Interviewer: The target is endoribonuclease YbeY from Acetobacteraceae.

Its sequence: MEPPSSTGHIRKQDVAGPEDSPLSVTLVPQGQPDAPEILVRDRGWRCHVHDPEKIVWRALAACTEYGGLPGTVVLATDREVRRLNARHRGRNKPTNVLTFDPPPGYEGGDIILALETVLREARRAGRPVANHLAHLVVHGSLHLAGYDHHHPGEACEMEMLEARLLSRLGVPNPWKPHA

The starting minibinder: SPPRRQFADKRERLRAELPDLDELLIVDTVLTVKRKAREAGGMSIEEVRALFQRVGPEVLREAAQ

Structure prediction before any mutation:
Amino acid sequence: MEPPSSTGHIRKQDVAGPEDSPLSVTLVPQGQPDAPEILVRDRGWRCHVHDPEKIVWRALAACTEYGGLPGTVVLATDREVRRLNARHRGRNKPTNVLTFDPPPGYEGGDIILALETVLREARRAGRPVANHLAHLVVHGSLHLAGYDHHHPGEACEMEMLEARLLSRLGVPNPWKPHA
Amino acid sequence: SPPRRQFADKRERLRAELPDLDELLIVDTVLTVKRKAREAGGMSIEEVRALFQRVGPEVLREAAQ
């Protein structure tokens, strides 16, 4: 499974890939990686975020106790997200992130992020892009785990949980004005 | 636990069979299959495989419009 903070150890399931057997010979059963696939679709992510895959991985690892990992996280563009949103009409109305639940009997939903919107939101909030990326991945992961923010009580609980998970990643509480 | 890797395997297969296929169309194909399986209330592995064979060409045709 899976990749490091002050509280939510990304065991990255440890990024290096856990091998039980001592040798490359053991390689590798079919169907080997359970790990999420992280697809970076535009170099703009790398221009604004150092090692965006690591940021995504750390955020996912912080969420593991609340649900399984997504199958795929796609770091995409506004254009790509708009196209997918139009075609699939997910539950996610803001275009900054789309989430898709897995079918019954399967695990691994999908999280898809729109670069230009993420950049704009980070700028508007005065927040480093890496921190906003981490927040949106935590947010999407909690949605896939069944958390909901459409009811007031649930929204408050979800925001508090997001803040706690982000604190483990060293990311300031996004719901609180910074002094 | 359910095999998340089944969809990863299908992405690899699409890349191999259609090497000029845009990666976004691969993502779209997988999302379409997942959505159809969800709408059906779930699908067996065999049903998912059959669905991939139908949806892939459909997504390509729609992208060409």

Designer: Every structure and binding outcome here is a computational estimate, and none has been measured.

Interviewer: The first variant changes the binder's proline 2 to threonine, aspartate 28 to methionine, glycine 41 to tryptophan and valine 59 to tyrosine. What do the original residues touch?

Designer: Asp28, in helix 2, lies against the target's Leu84, salt-bridges to its Arg87 and hydrogen-bonds to its His88. Gly41 and Val59 graze the target's Pro104 and Arg87 respectively, while Pro2 has no lasting contact. The variant is a far poorer predicted binder, with no reliable placement on the target. Losing the aspartate's polar bonds may matter, but the substitutions can't be separated.

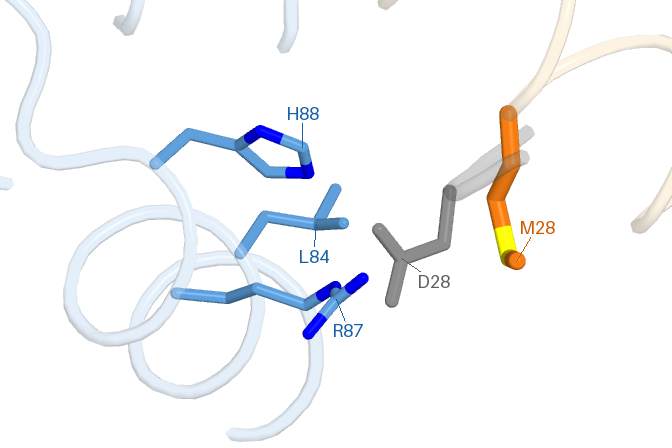
Aspartate 28 to methionine, overlaid on the parent pose near the target's Leu84, Arg87 and His88, with the old side chain gray, the new orange and target residues blue. These views use one predicted model apiece and draw its polar contacts as dashes; some don't hold up in repeat predictions, and the text doesn't count them.

Interviewer: What about lysine 34 to arginine?

Designer: This helix 2 lysine rests on the target's Pro103 and pairs with its Asp110. The variant ranks worse, and its pose is uncertain. The charge is preserved, so perhaps arginine's broader tip fits poorly beside that target loop.

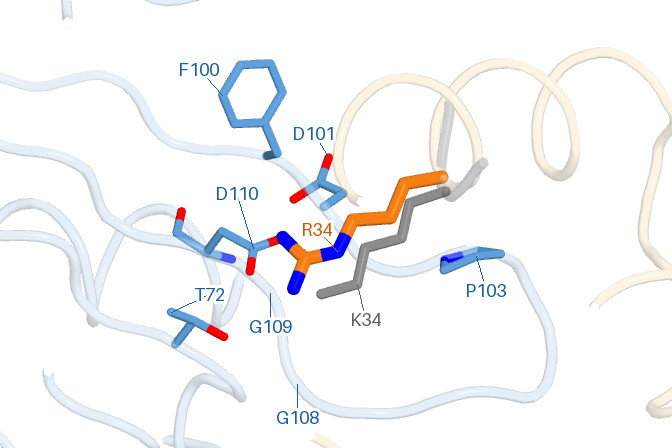
Lysine 34 to arginine, overlaid on the parent pose near the target's Pro103 and Asp110.

Interviewer: Next come arginine 15 to glutamine, leucine 24 to alanine, aspartate 28 to glutamate and isoleucine 45 to valine.

Designer: Besides Asp28, these involve Arg15 in helix 1, paired with the target's Glu37; Leu24 in helix 2, nestled against its Glu80, Arg83 and Leu84; and Ile45 in helix 3, brushing its Tyr106. The variant underperforms badly in silico and finds no convincing pose. A lost charge, a smaller hydrophobic group or a longer acid could each contribute.

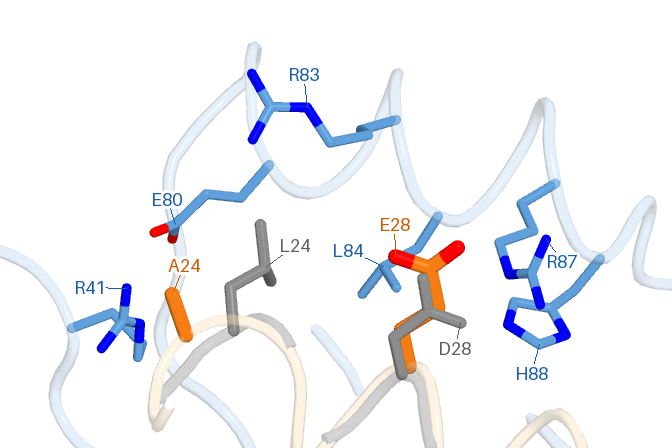
Aspartate 28 to glutamate and leucine 24 to alanine, overlaid on the parent pose near the target's Glu80, Arg83, Leu84, Arg87 and His88.

Interviewer: And valine 59 to leucine?

Designer: Val59, in helix 3, only skims the target's Arg87. The variant ranks about level with the parent sequence. Leucine is equally peripheral, which may explain the tolerance, although the binder's Asp28 loses its close packing with Arg87 and its Arg35 loses a hydrogen bond to the target's His88.

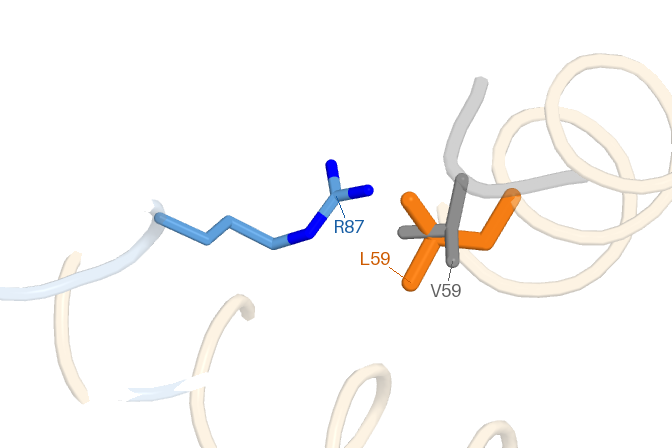
Valine 59 to leucine beside the target's Arg87.

Interviewer: How does aspartate 28 to leucine fare alone?

Designer: That replaces the partner of the target's Leu84, Arg87 and His88. The variant is much less likely to bind, by the model, and no dependable complex emerges. Leucine is close in size but can form neither the salt bridge nor the hydrogen bond, suggesting that filling the space isn't enough.

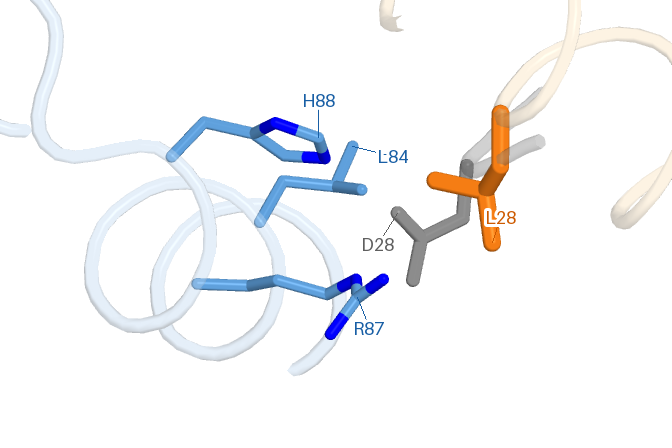
Aspartate 28 to leucine, overlaid on the parent pose near the target's Leu84, Arg87 and His88.

Interviewer: Take arginine 4 to lysine with threonine 32 to tyrosine.

Designer: Arg4, in helix 1, hydrogen-bonds to the target backbone at Asp34 and Leu69 and lies along Leu69 and Gly71. Thr32, in helix 2, hydrogen-bonds to the target's Arg87. The pair is inferior by the score, leaving the pose unresolved. Lysine may bridge backbone groups less well, or tyrosine may be too bulky.

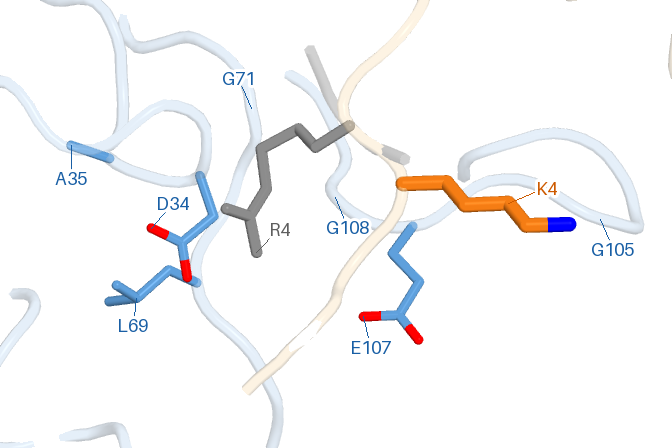
Arginine 4 to lysine near the target's Asp34, Leu69 and Gly71.

Interviewer: What happens with leucine 24 to glutamate?

Designer: Leu24 covers the target helix at Glu80, Arg83 and Leu84. This variant ranks far worse and has no trustworthy pose. Despite the nearby target arginine, the patch probably favors a hydrophobic partner, and an acid could also repel Glu80.

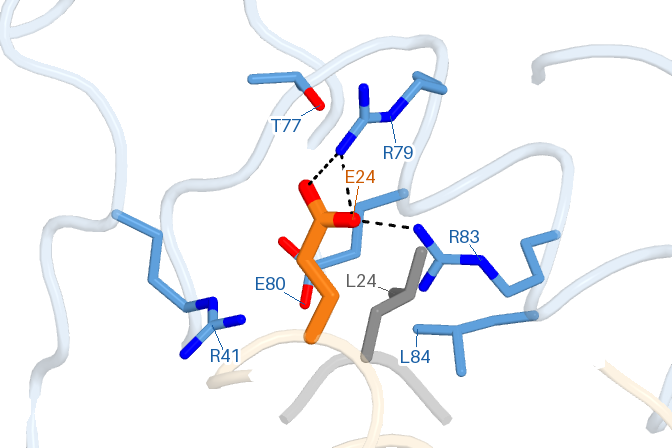
Leucine 24 to glutamate near the target's Glu80, Arg83 and Leu84.

Interviewer: And aspartate 28 to arginine?

Designer: Again, the aspartate bonds with the target's Arg87 and His88. The variant is a much poorer predicted binder, without a settled position. Arginine would presumably repel Arg87. Taken with the other replacements, this suggests a need for a short acid, though methionine and glutamate appear only alongside other substitutions.

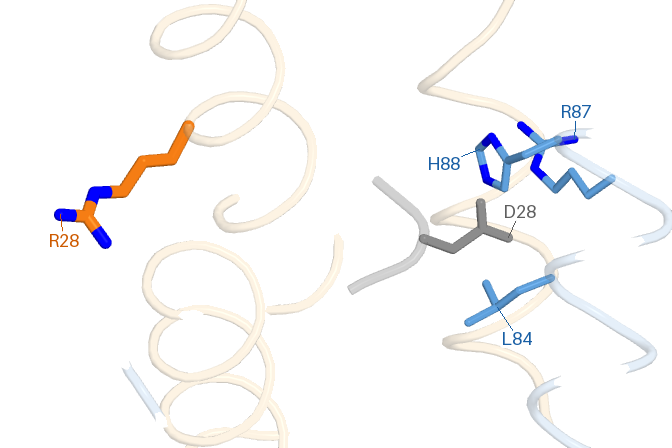
Aspartate 28 to arginine, overlaid on the parent pose near the target's Leu84, Arg87 and His88.

Interviewer: How about aspartate 22 to glutamate?

Designer: Asp22, in the loop before helix 2, forms a salt bridge with the target's Arg41. In silico the variant underperforms by a wide margin, and its placement is unreliable. The extra carbon may misalign the charge, or glutamate may cap the start of the helix less well.

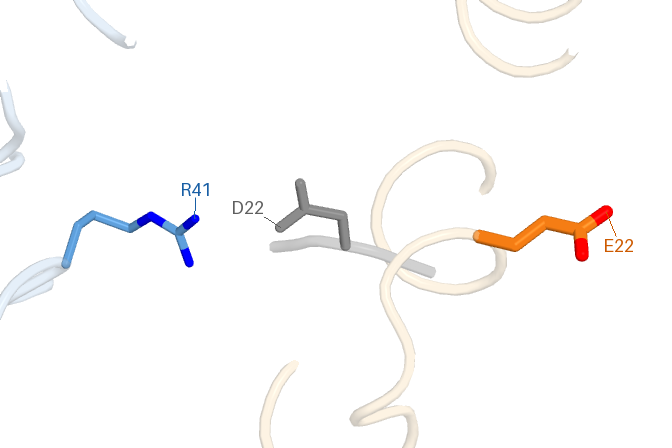
Aspartate 22 to glutamate, overlaid on the parent pose beside the target's Arg41.

Interviewer: Now glutamate 12 to glutamine.

Designer: Glu12, in helix 1, makes no persistent contact with the target. The variant is a better predicted binder and becomes the parent sequence. Glutamine makes none either, and the binder's Glu23 loses its packing against the target's Arg41, so the contacts don't explain the gain.

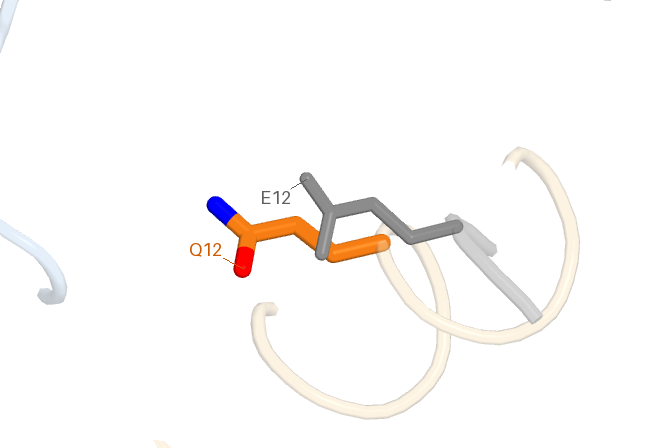
Glutamate 12 to glutamine, with no target residue near enough to draw.

Interviewer: What of proline 3 to lysine with leucine 24 to phenylalanine?

Designer: Pro3, in helix 1, lightly touches the target's Gly105, Tyr106 and Glu107, while Leu24 currently meets its Glu80 and Leu84. The variant is far superior by the score, and both substitutions carry forward. Lys3 lies against Tyr106, and Phe24 extends to the target's Arg83. The binder's Arg4 also gains packing with the target's Asp34 and a hydrogen bond to its Pro70 backbone, and the binder's Glu23 settles against the target's Leu39. Fuller packing at either site could be responsible.

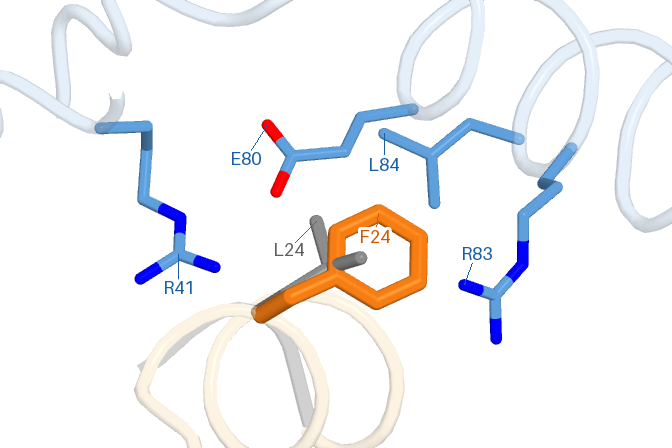
Leucine 24 to phenylalanine near the target's Glu80, Arg83 and Leu84.

Interviewer: And glutamate 62 to alanine?

Designer: Glu62, in helix 3, salt-bridges to the target's Arg87. The variant is about as likely to bind, by the model, so the parent sequence stays. Alanine hardly reaches Arg87. This bridge seems dispensable, perhaps because the binder's Asp28 already pairs with that arginine.

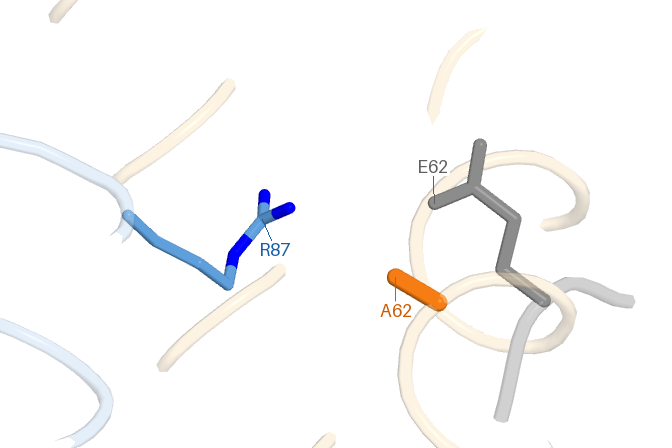
Glutamate 62 to alanine beside the target's Arg87.

Interviewer: Consider lysine 10 to glutamine, phenylalanine 24 to leucine, glutamine 53 to glutamate and leucine 60 to isoleucine.

Designer: Phe24 sits against the target's Glu80, Arg83 and Leu84. The others, in helices 1 and 3, have no regular target partner. The variant outperforms the parent sequence in silico and replaces it. Leu24 keeps Glu80 and Leu84 but not Arg83, and the other new residues remain out of contact. The binder's Arg5 loses a salt bridge to the target's Asp34, and its Arg35 loses packing with the target's His88. These contacts don't account for the improvement, but phenylalanine appears unnecessary here.

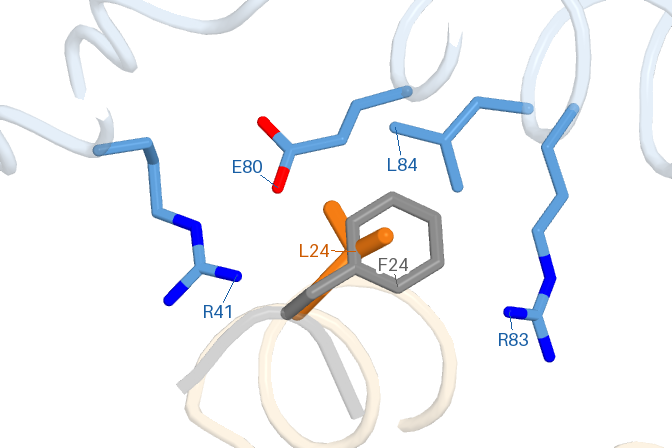
Phenylalanine 24 to leucine near the target's Glu80, Arg83 and Leu84.

Interviewer: What about arginine 38 to methionine with valine 48 to tryptophan?

Designer: Arg38, in helix 2, runs along the target loop from Asp101 to Pro104 and hydrogen-bonds to the Asp101 backbone. Val48, in helix 3, leans on the target's Tyr106. The variant ranks much worse. Met38 retains only Pro103, while Trp48 touches Pro103 and Tyr106 and hydrogen-bonds to the latter. The binder's Ala37 loses Pro103, its Ser44 loses a backbone hydrogen bond to Tyr106, and its Arg11 trades packing on the target's Thr72 for hydrogen bonds to Thr72 and the Gly71 backbone. Losing arginine's grip or crowding the loop with tryptophan could explain the drop.

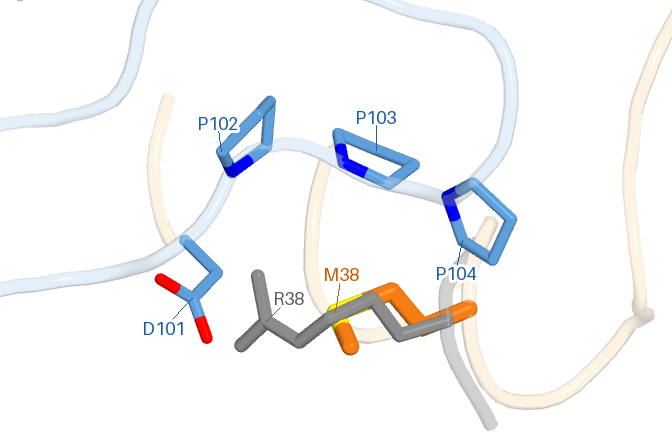
Arginine 38 to methionine beside the target's Asp101, Pro102, Pro103 and Pro104.

Interviewer: And glutamate 23 to leucine with alanine 37 to isoleucine?

Designer: Both are in helix 2, where Glu23 grazes the target's Leu39 and Arg41, and Ala37 rests on its Pro103. The variant is far inferior by the score. Leu23 now presses against Leu39 and Arg41, and Ile37 reaches the target's Tyr106 as well as Pro103. However, the binder's Phe7 loses Pro103, its Leu31 loses the target's Leu84, and its Lys34 loses a hydrogen bond to the target's Gly108 backbone. Added bulk at either position may disturb the existing fit.

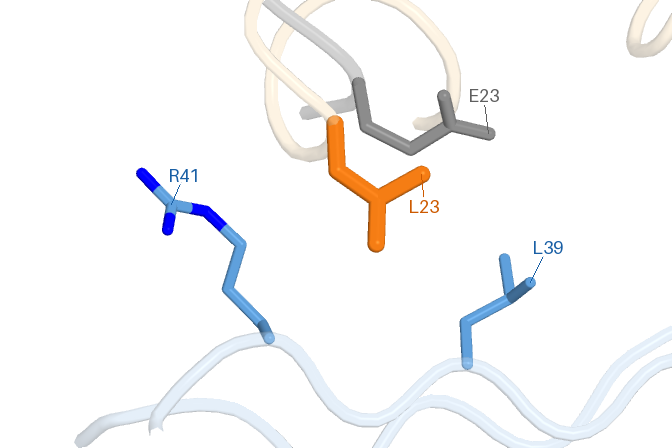
Glutamate 23 to leucine beside the target's Leu39 and Arg41.

Interviewer: Which design comes out best overall?

Designer: The one carrying proline 3 to lysine, lysine 10 to glutamine, glutamate 12 to glutamine, glutamine 53 to glutamate and leucine 60 to isoleucine. It is a far better predicted binder than the start, with a confidently modelled interface.

Its sequence: SPKRRQFADQRQRLRAELPDLDELLIVDTVLTVKRKAREAGGMSIEEVRALFERVGPEVIREAAQ

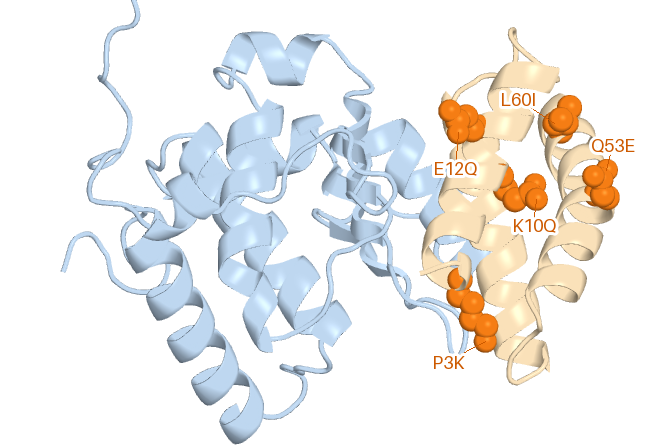
The final complex, with the target pale blue, the binder pale orange and side chains that differ from the start as orange spheres.

Interviewer: What does this target want from a binder?

Designer: Against the target helix, the predictions favor a short acid at binder position 28 for Arg87 and His88, flanked by leucine or phenylalanine at 24 and the unvaried Leu31, both against Leu84. They also favor aspartate at 22 for the target's Arg41 and lysine at 34 for its Asp110.

Evidence from combined substitutions is less certain. It supports Lys3, Ala37, Arg38 and Val48 around the target loop bearing Pro103 and Tyr106, Arg4 for bonds to the target backbone, and Arg15, which joins the binder's Arg11 in pairing with the target's Glu37.

Binder positions 59 and 62 tolerate leucine and alanine respectively, and substitutions outside the interface can help. The predictions disfavor an acid at 24, a hydrophobic or positive residue at 28, swaps that merely preserve charge at 22 and 34, and possibly extra bulk beside the target's proline-rich loop.